The target is the RelE/StbE replicon stabilization toxin from Euryarchaeota.

Target sequence: MNEVERKRCVDSLKKLGEDPFTPRSGVSIKKLKGEKRTMYRLRVGDIRFEYFVDGKTVYVVEAFRRGRGYR

Starting minibinder sequence: QLIYDRYKNQPYFKEARGATVVKEREIKLSDDYTLKPLIVEDKDGKRLYYLFFTRRDKDGKEEILDLFKYDRNGRDLKYYKIQ

Predicted complex (target, then binder):
């Protein structure tokens, strides 16, 4: 990972905090189905962040680079 | 637990002083960059979430580049740039 990739991640995570539910230009959100708890995934280039929302709070609990998708 | 113990006395952890660690992880994004989610529970039972974005140099010295934390109302993920 380089500084450009880090800045992209930081910018996307900031935008996620504004609205963690709505997919939109520059904020690639996917709702993950089949989970016991509703989970979401934010894609930033090659990196994925998995999170859930509790009330109005966003909890990022996992991140990984693209591989074969699990869903 | 190492993440919390290492940083617990920093000013940006003032709200988490004396909290119990609920979850603590290190997620390597590359050889140099690490993402560190930390969830703690304070004495009132309130959960506080911190997300550290860190970089490690070749000597193993680690620095926090970015910190995301909740405000005191728990409504939004707040961004704090730490150089």
């Amino acid at each position: 990972m380089n500084e450009v990739e880090r800045k992209r991640c930081v910018d996307s995570l900031k935008k996620l905090g504004e609205d963690p539910f709505t997919p939109r230009s520059g904020v690639s959100i996917k709702k993950l189905k089949g989970e016991k708890r509703t989970m979401y995934r934010l894609r930033v280039g090659d990196i994925r962040f998995e999170y859930f929302v509790d009330g109005k709070t966003v909890y990022v609990v996992e991140a990984f680079r693209r591989g074969r998708g699990y869903r | 637990q190492l993440i919390y113990d290492r940083y617990k006395n920093q000013p940006y952890f003032k709200e988490a002083r004396g909290a119990t660690v609920v979850k603590e992880r290190e997620i390597k994004l590359s050889d140099d960059y690490t993402l560190k989610p930390l969830i703690v529970e304070d004495k009132d039972g309130k959960r506080l979430y911190y997300l550290f974005f860190t970089r490690r140099d070749k000597d193993g010295k680690e620095e926090i580049l970015d910190l995301f934390k909740y405000d005191r109302n728990g409504r939004d993920l707040k961004y704090y740039k730490i150089q």

All structures and binding outcomes described here are computed, and none has been measured.

As long as the binder carries L65I/Y79F, it is predicted to underperform the starting design, which remains the incumbent. Binder L65 originally rests against target R6, and Y79 against target V10 and K14, all on one helix. The variant cannot be placed reliably on the target, so its contacts offer no explanation.

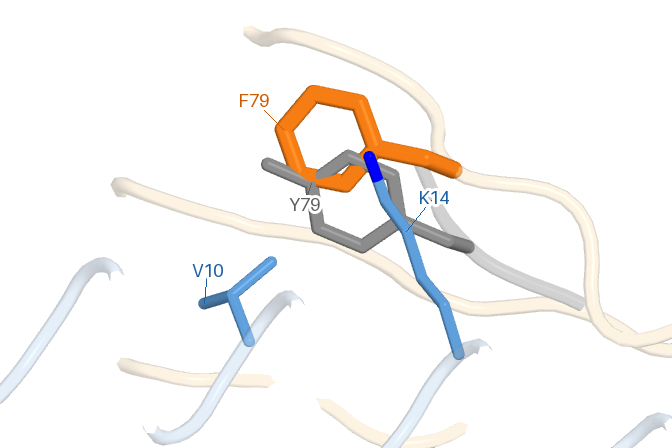
Y79F is shown beside target V10 and K14, with the old side chain gray, the new one orange and target residues blue. Each close-up shows one of several predicted models, with close polar atoms joined by dashes; the discussion ignores those that don't recur across predictions.

The short version for Y49I/L51V/G74A: predicted binding is worse. In the incumbent, Y49 and L51 of strand 3 meet target Y59 and V60, while loop residue G74 forms a backbone hydrogen bond to target T57. Smaller side chains may cover this target strand less well, but the variant's binding mode is uncertain.

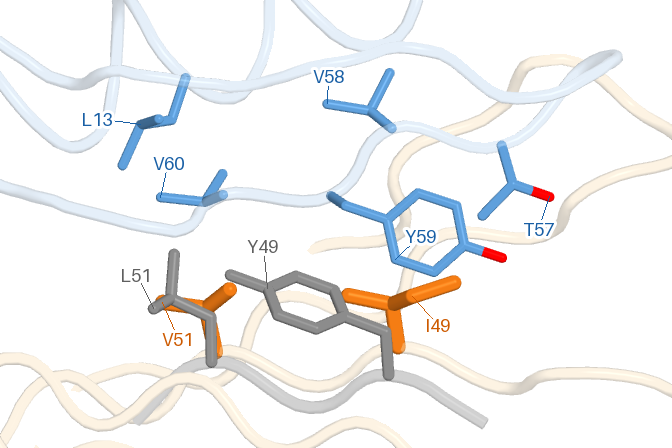
Y49I and L51V are shown with target L13 and T57 to V60.

In silico, L35H/G74F/R75E should lower affinity sharply. It puts a polar ring where binder L35 meets target F49, adds bulk at the glycine bonded to target T57, and reverses the charge beside target K56. No dependable complex emerges to distinguish these effects.

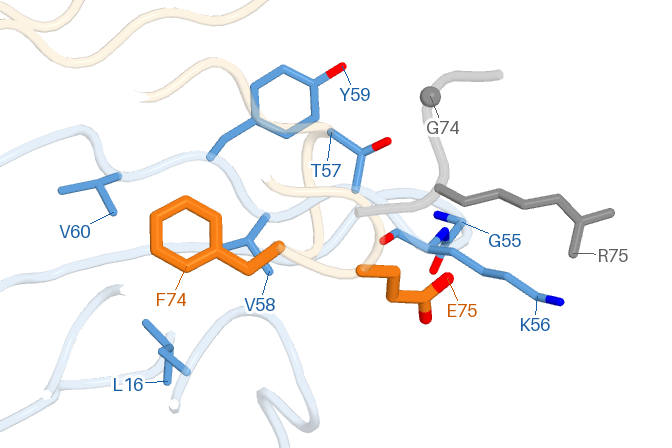
G74F and R75E are overlaid on the earlier design's pose, near target K56, T57 and V58.

Predicted binding by the T34S/R75K variant far surpasses that of the incumbent, which it replaces. Binder position 34 has no persistent target contact before or after. R75 lies against the similarly charged target K56, whereas K75 has no steady partner. Relief of repulsion is plausible, although the contacts hardly explain so large a gain and neither substitution is tested alone.

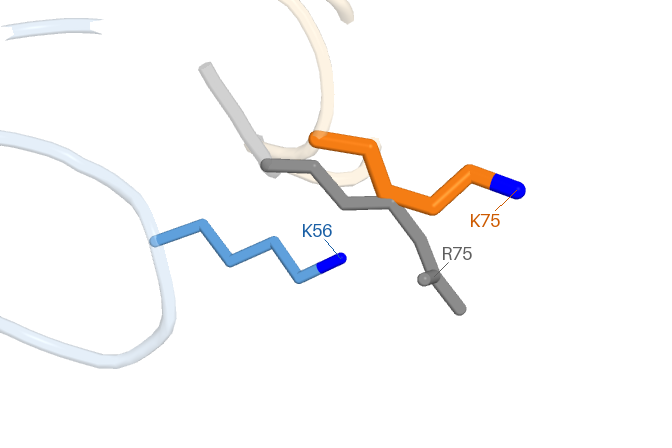
R75K is shown next to target K56.

The computed effect of F68V/Y70Q on binding, judged against the new incumbent, is a large reduction. Binder F68 covers target V10, L13 and K14, which valine no longer engages. Y70 lies along target T57 and V58, while glutamine keeps only V58. Lost aromatic coverage probably contributes, and hydrogen bonds from binder Y33 and Y49 also disappear.

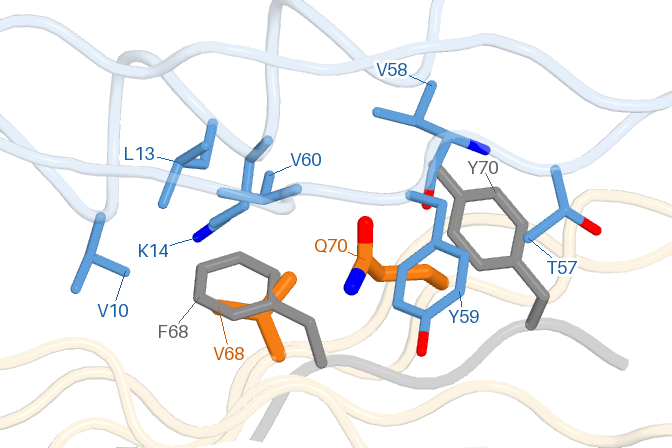
F68V and Y70Q are shown with target V10, L13, K14, T57 and V58.

With P37Q/L65I/K75R included, the binder is expected to fall far below the incumbent. Q37 gains a hydrogen bond to the backbone of target V60, which proline only grazes, and I65 still meets target R6. However, R75 brings positive charge back toward target K56, and binder I39 and Y49 lose contact with target Y59 and T57, respectively. These changes may outweigh the new bond.

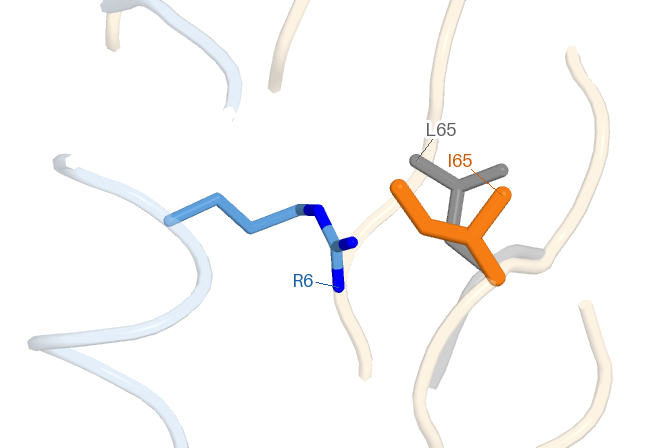
L65I is shown beside target R6.

The short version for I3L/Q10N/P37L: modelled binding is better, and the variant becomes the incumbent. Binder positions 3 and 10 make no lasting target contact in either design. Where P37 skims target V60, L37 settles against target V61 and E62. The pose shifts, and binder K23 gains a hydrogen bond to the V61 backbone and a salt bridge with E62. Leucine reaches further than proline and suits a strand better, which may help, although its contribution is not isolated.

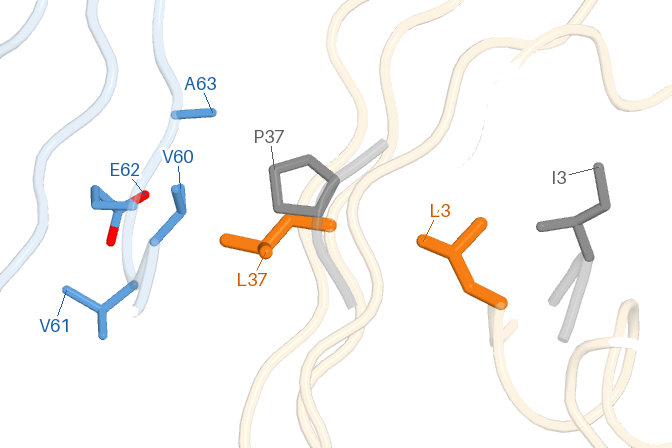
P37L and I3L are shown with target V60 to A63, the old binder superposed on the new pose.

In silico, L35H/L37F/F53I should greatly lower affinity. H35 keeps target F49 and adds M1 and C9, while F37 extends its reach to target V60. However, binder F53 lies across target R6, C9, V10 and L13, and isoleucine only brushes this region. The added contacts apparently cannot offset a missing ring or a polar histidine in nonpolar surroundings.

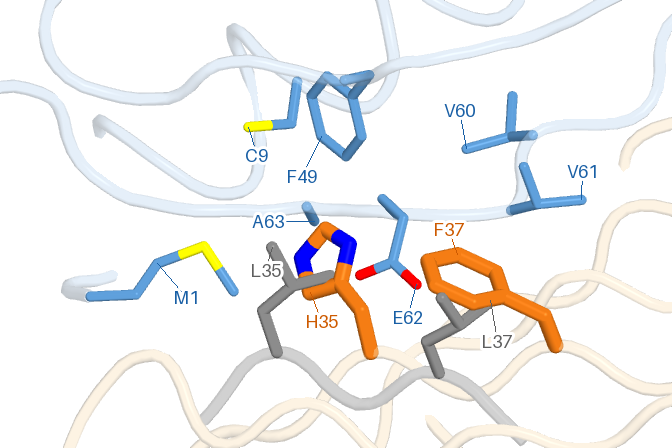
L37F and L35H are shown among target M1, C9, F49 and V60 to A63.

Modelled binding by the R25K/Y49F variant trails that of the incumbent. K25 preserves the salt bridge to target E62 and bonds to the backbone of target A63, but lacks arginine's close packing against E62. F49 meets target Y59 as tyrosine does. These modest differences do not clearly account for the decline.

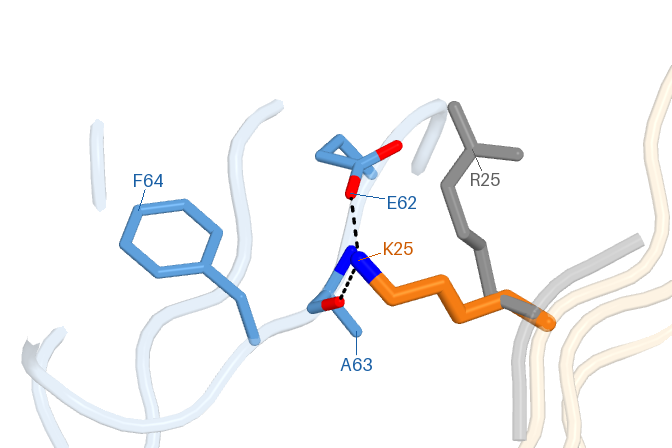
R25K is shown with target E62, A63 and F64.

The predicted effect of F53K/D66S/D76E on binding is a large reduction. K53 trades broad hydrophobic contact with the target helix for a positive charge near target R6, while S66 gives up the salt bridge to that arginine and the contact with target V10. Binder position 76 stays peripheral. Replacing attraction with repulsion around R6 is a likely cause.

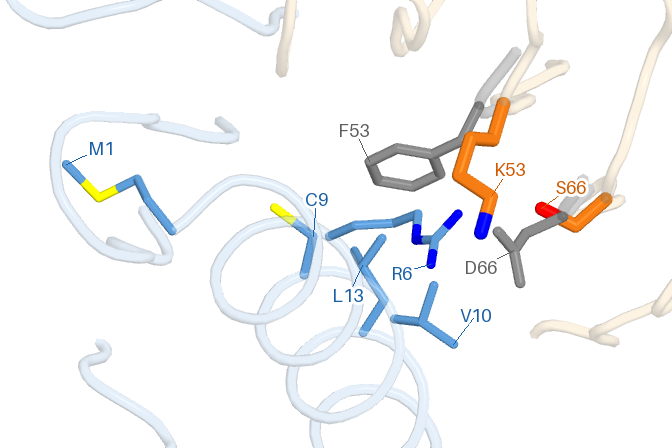
F53K and D66S are shown with target R6, C9, V10 and L13.

As long as R25L/L65F is present, the binder is expected to underperform the incumbent by a wide margin. L25 touches target A63 but cannot replace arginine's salt bridge to target E62. F65 stays against target R6, while binder F53 loses target L13. Both the missing charge pair and altered helix packing may matter.

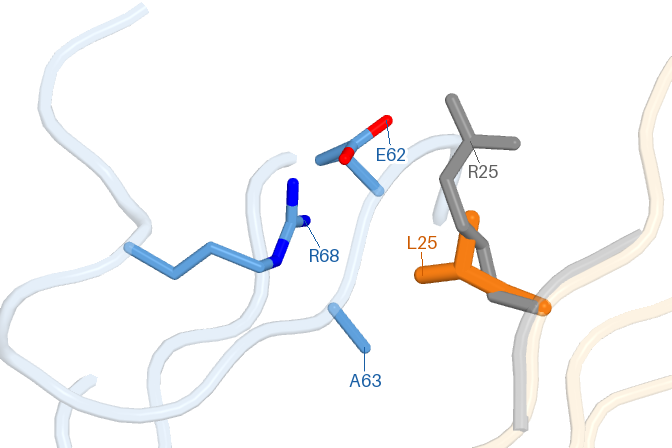
R25L is shown near target E62, A63 and R68.

The short version for K23Y/L65F: computed binding is much worse. Y23 hydrogen-bonds to target E62, but forfeits lysine's salt bridge and its bond to the target V61 backbone. F65 has only glancing contact with target R6, and binder F53 again loses target L13, suggesting that a ring at position 65 disturbs nearby packing.

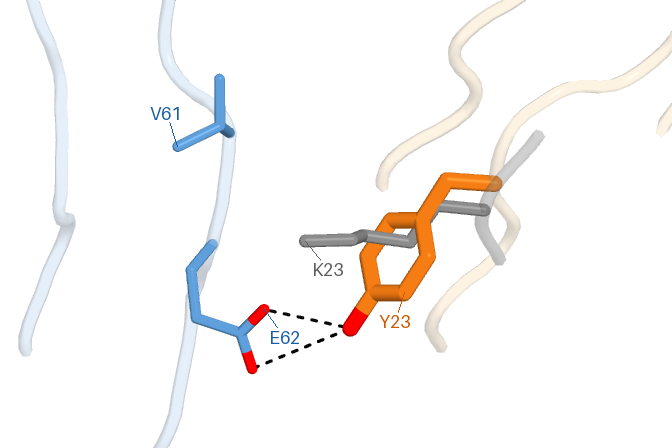
K23Y is shown beside target V61 and E62.

In silico, L65D/F68Y/Y79D should weaken affinity substantially. Despite its complementary charge, D65 only grazes target R6. Y68 loses target L13 and retains faint contact with V10 and K14, which D79 abandons altogether. The nonpolar parts of this target helix appear poorly served by more polar side chains.

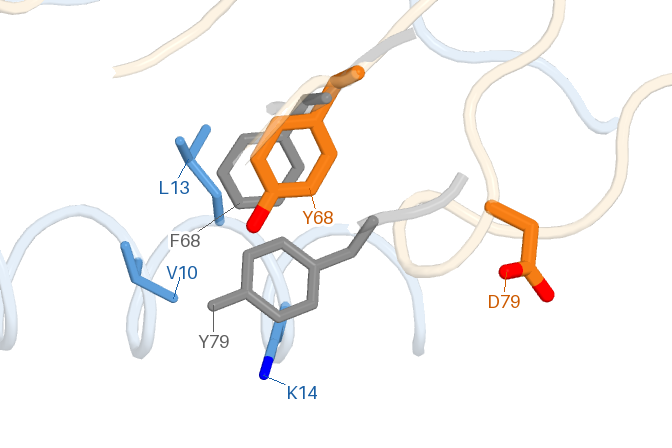
F68Y and Y79D are shown with target V10, L13 and K14.

Computed binding by the Y49F/D76S variant resembles that of the incumbent, which is retained. F49 keeps the contact with target Y59, suggesting that the tyrosine hydroxyl is dispensable here. S76 replaces aspartate's marginal contacts with a hydrogen bond to the backbone of target K56, without evident net benefit.

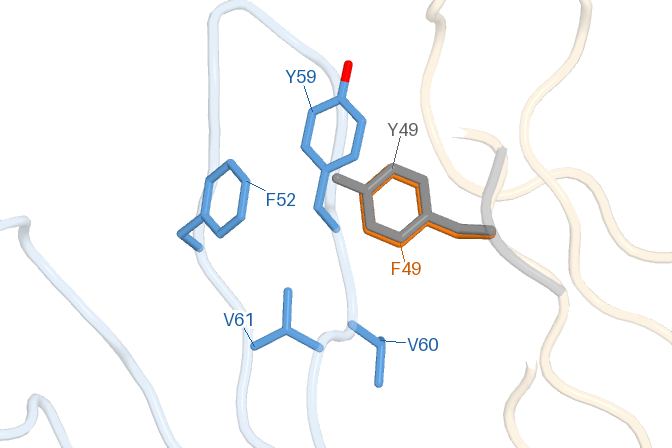
Y49F is shown with target F52, Y59, V60 and V61.

The expected effect of L35H/D66N on binding, relative to the incumbent, is a large reduction. H35 still meets target F49, and N66 still meets target V10, but the salt bridge to target R6 becomes a hydrogen bond. With the partners unchanged, the cost may lie in chemistry: a lost negative charge, a polar group against phenylalanine, or both.

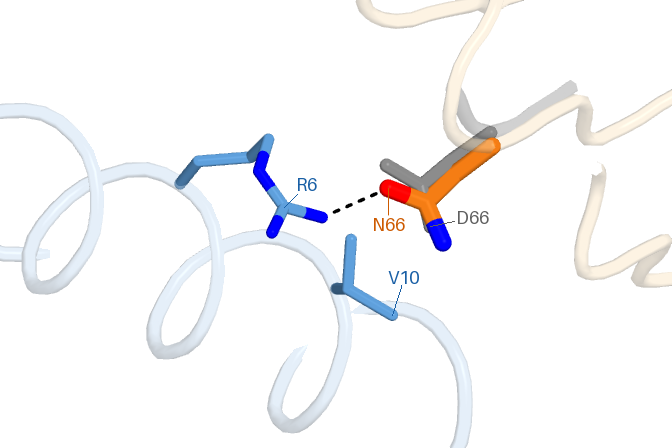
D66N is shown beside target R6 and V10.

With I27S/D76Q included, the binder is predicted to underperform the incumbent. Binder I27 on strand 1 spans target A63, F64 and R65, which the small, polar serine scarcely reaches. Q76, like aspartate, only skirts target K56 and T57, also brushing G17. Thinner coverage of the target strand is a plausible cause.

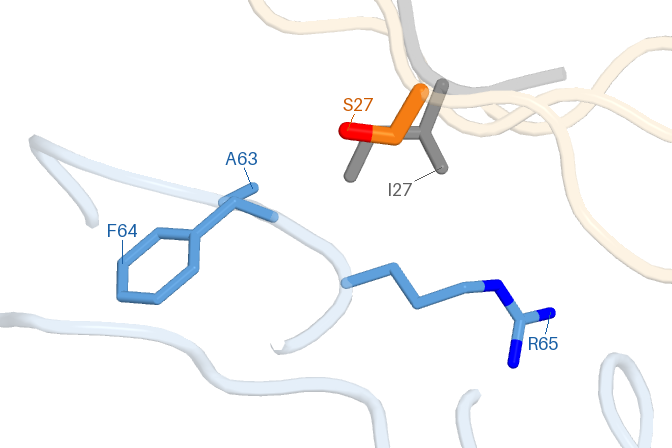
I27S is shown along target A63, F64 and R65.

The short version for L51F/K75R/D76E: predicted binding is far weaker. Binder L51 fits among target L13, F49 and V60. Phenylalanine there loses F49, and neighboring binder F53 loses L13, perhaps through crowding. R75 keeps the backbone hydrogen bond that K75 now makes to target T57, and E76 remains marginal.

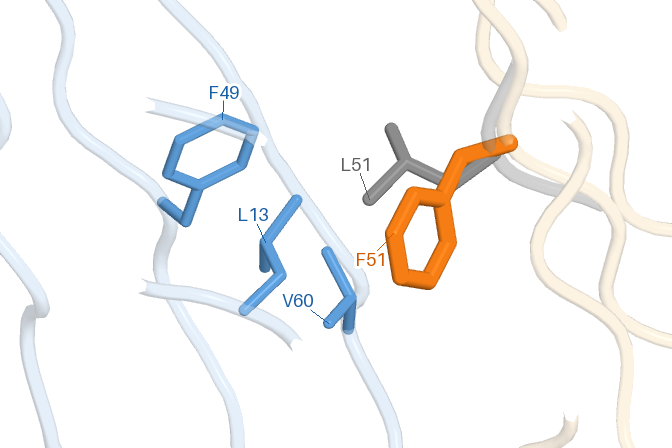
L51F is shown among target L13, F49 and V60.

In silico, K23G/F53I/Y70L should lower affinity. G23 removes lysine's links to target V61 and E62. I53 retains only target R6 from the patch that phenylalanine covers, and L70 keeps target T57 and Y59 but loses V58. Each smaller side chain sheds contacts, so the decline cannot be assigned to any one.

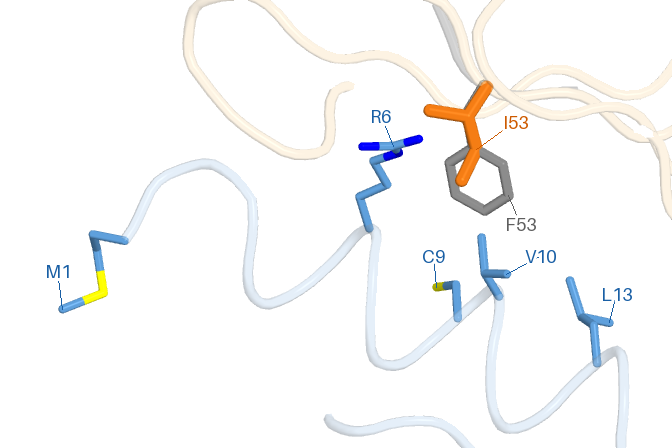
F53I is shown with target M1, R6, C9, V10 and L13.

Predicted binding by the L29W/Y33A variant is close to that of the incumbent, which stays in place. Binder L29 only skims target I47 and R65, whereas tryptophan lies against M1, C9 and I47. A33 loses tyrosine's hydrogen bond to target E3 and its contact with target R6. The gain and loss may cancel.

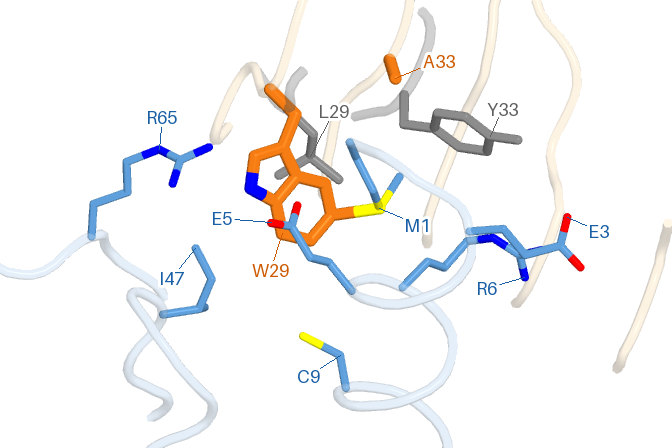
L29W and Y33A are shown with target M1, E3, R6, C9 and I47.

The best design overall carries I3L/Q10N/T34S/P37L/R75K. It has a confidently modelled interface and is predicted to bind far better than the starting design.

Final sequence: QLLYDRYKNNPYFKEARGATVVKEREIKLSDDYSLKLLIVEDKDGKRLYYLFFTRRDKDGKEEILDLFKYDRNGKDLKYYKIQ

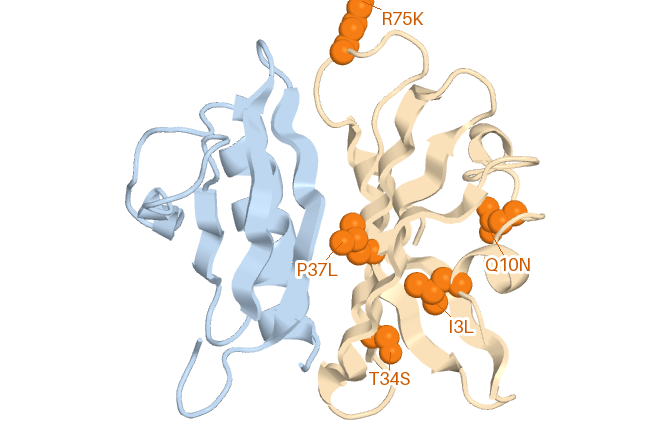
The final complex is shown with the target pale blue, the binder pale orange and side chains that differ from the start as orange spheres.

The predictions favor a binder that lays a hydrophobic sheet over the target's helix and adjoining strands. Binder F53, F68 and Y79 supply aromatic cover around target V10, L13 and K14, while leucines at binder positions 35 and 51 suit the surface around target F49. Along the target strand from T57 to R65, the favored design uses aliphatic I27, L37 and I39 and aromatic rings at positions 49 and 70.

Around this core, the predictions favor complementary charges: binder D66 opposite target R6, and binder K23 and R25 opposite target E62. The best designs have lysine rather than arginine at binder position 75, near target K56. Variants are predicted to fare worse when they break those salt bridges, shrink the helix-facing rings or make them more polar, put histidine at binder position 35, or replace binder L51 or L65. Because every variant combines substitutions, each of these single-position preferences remains an inference.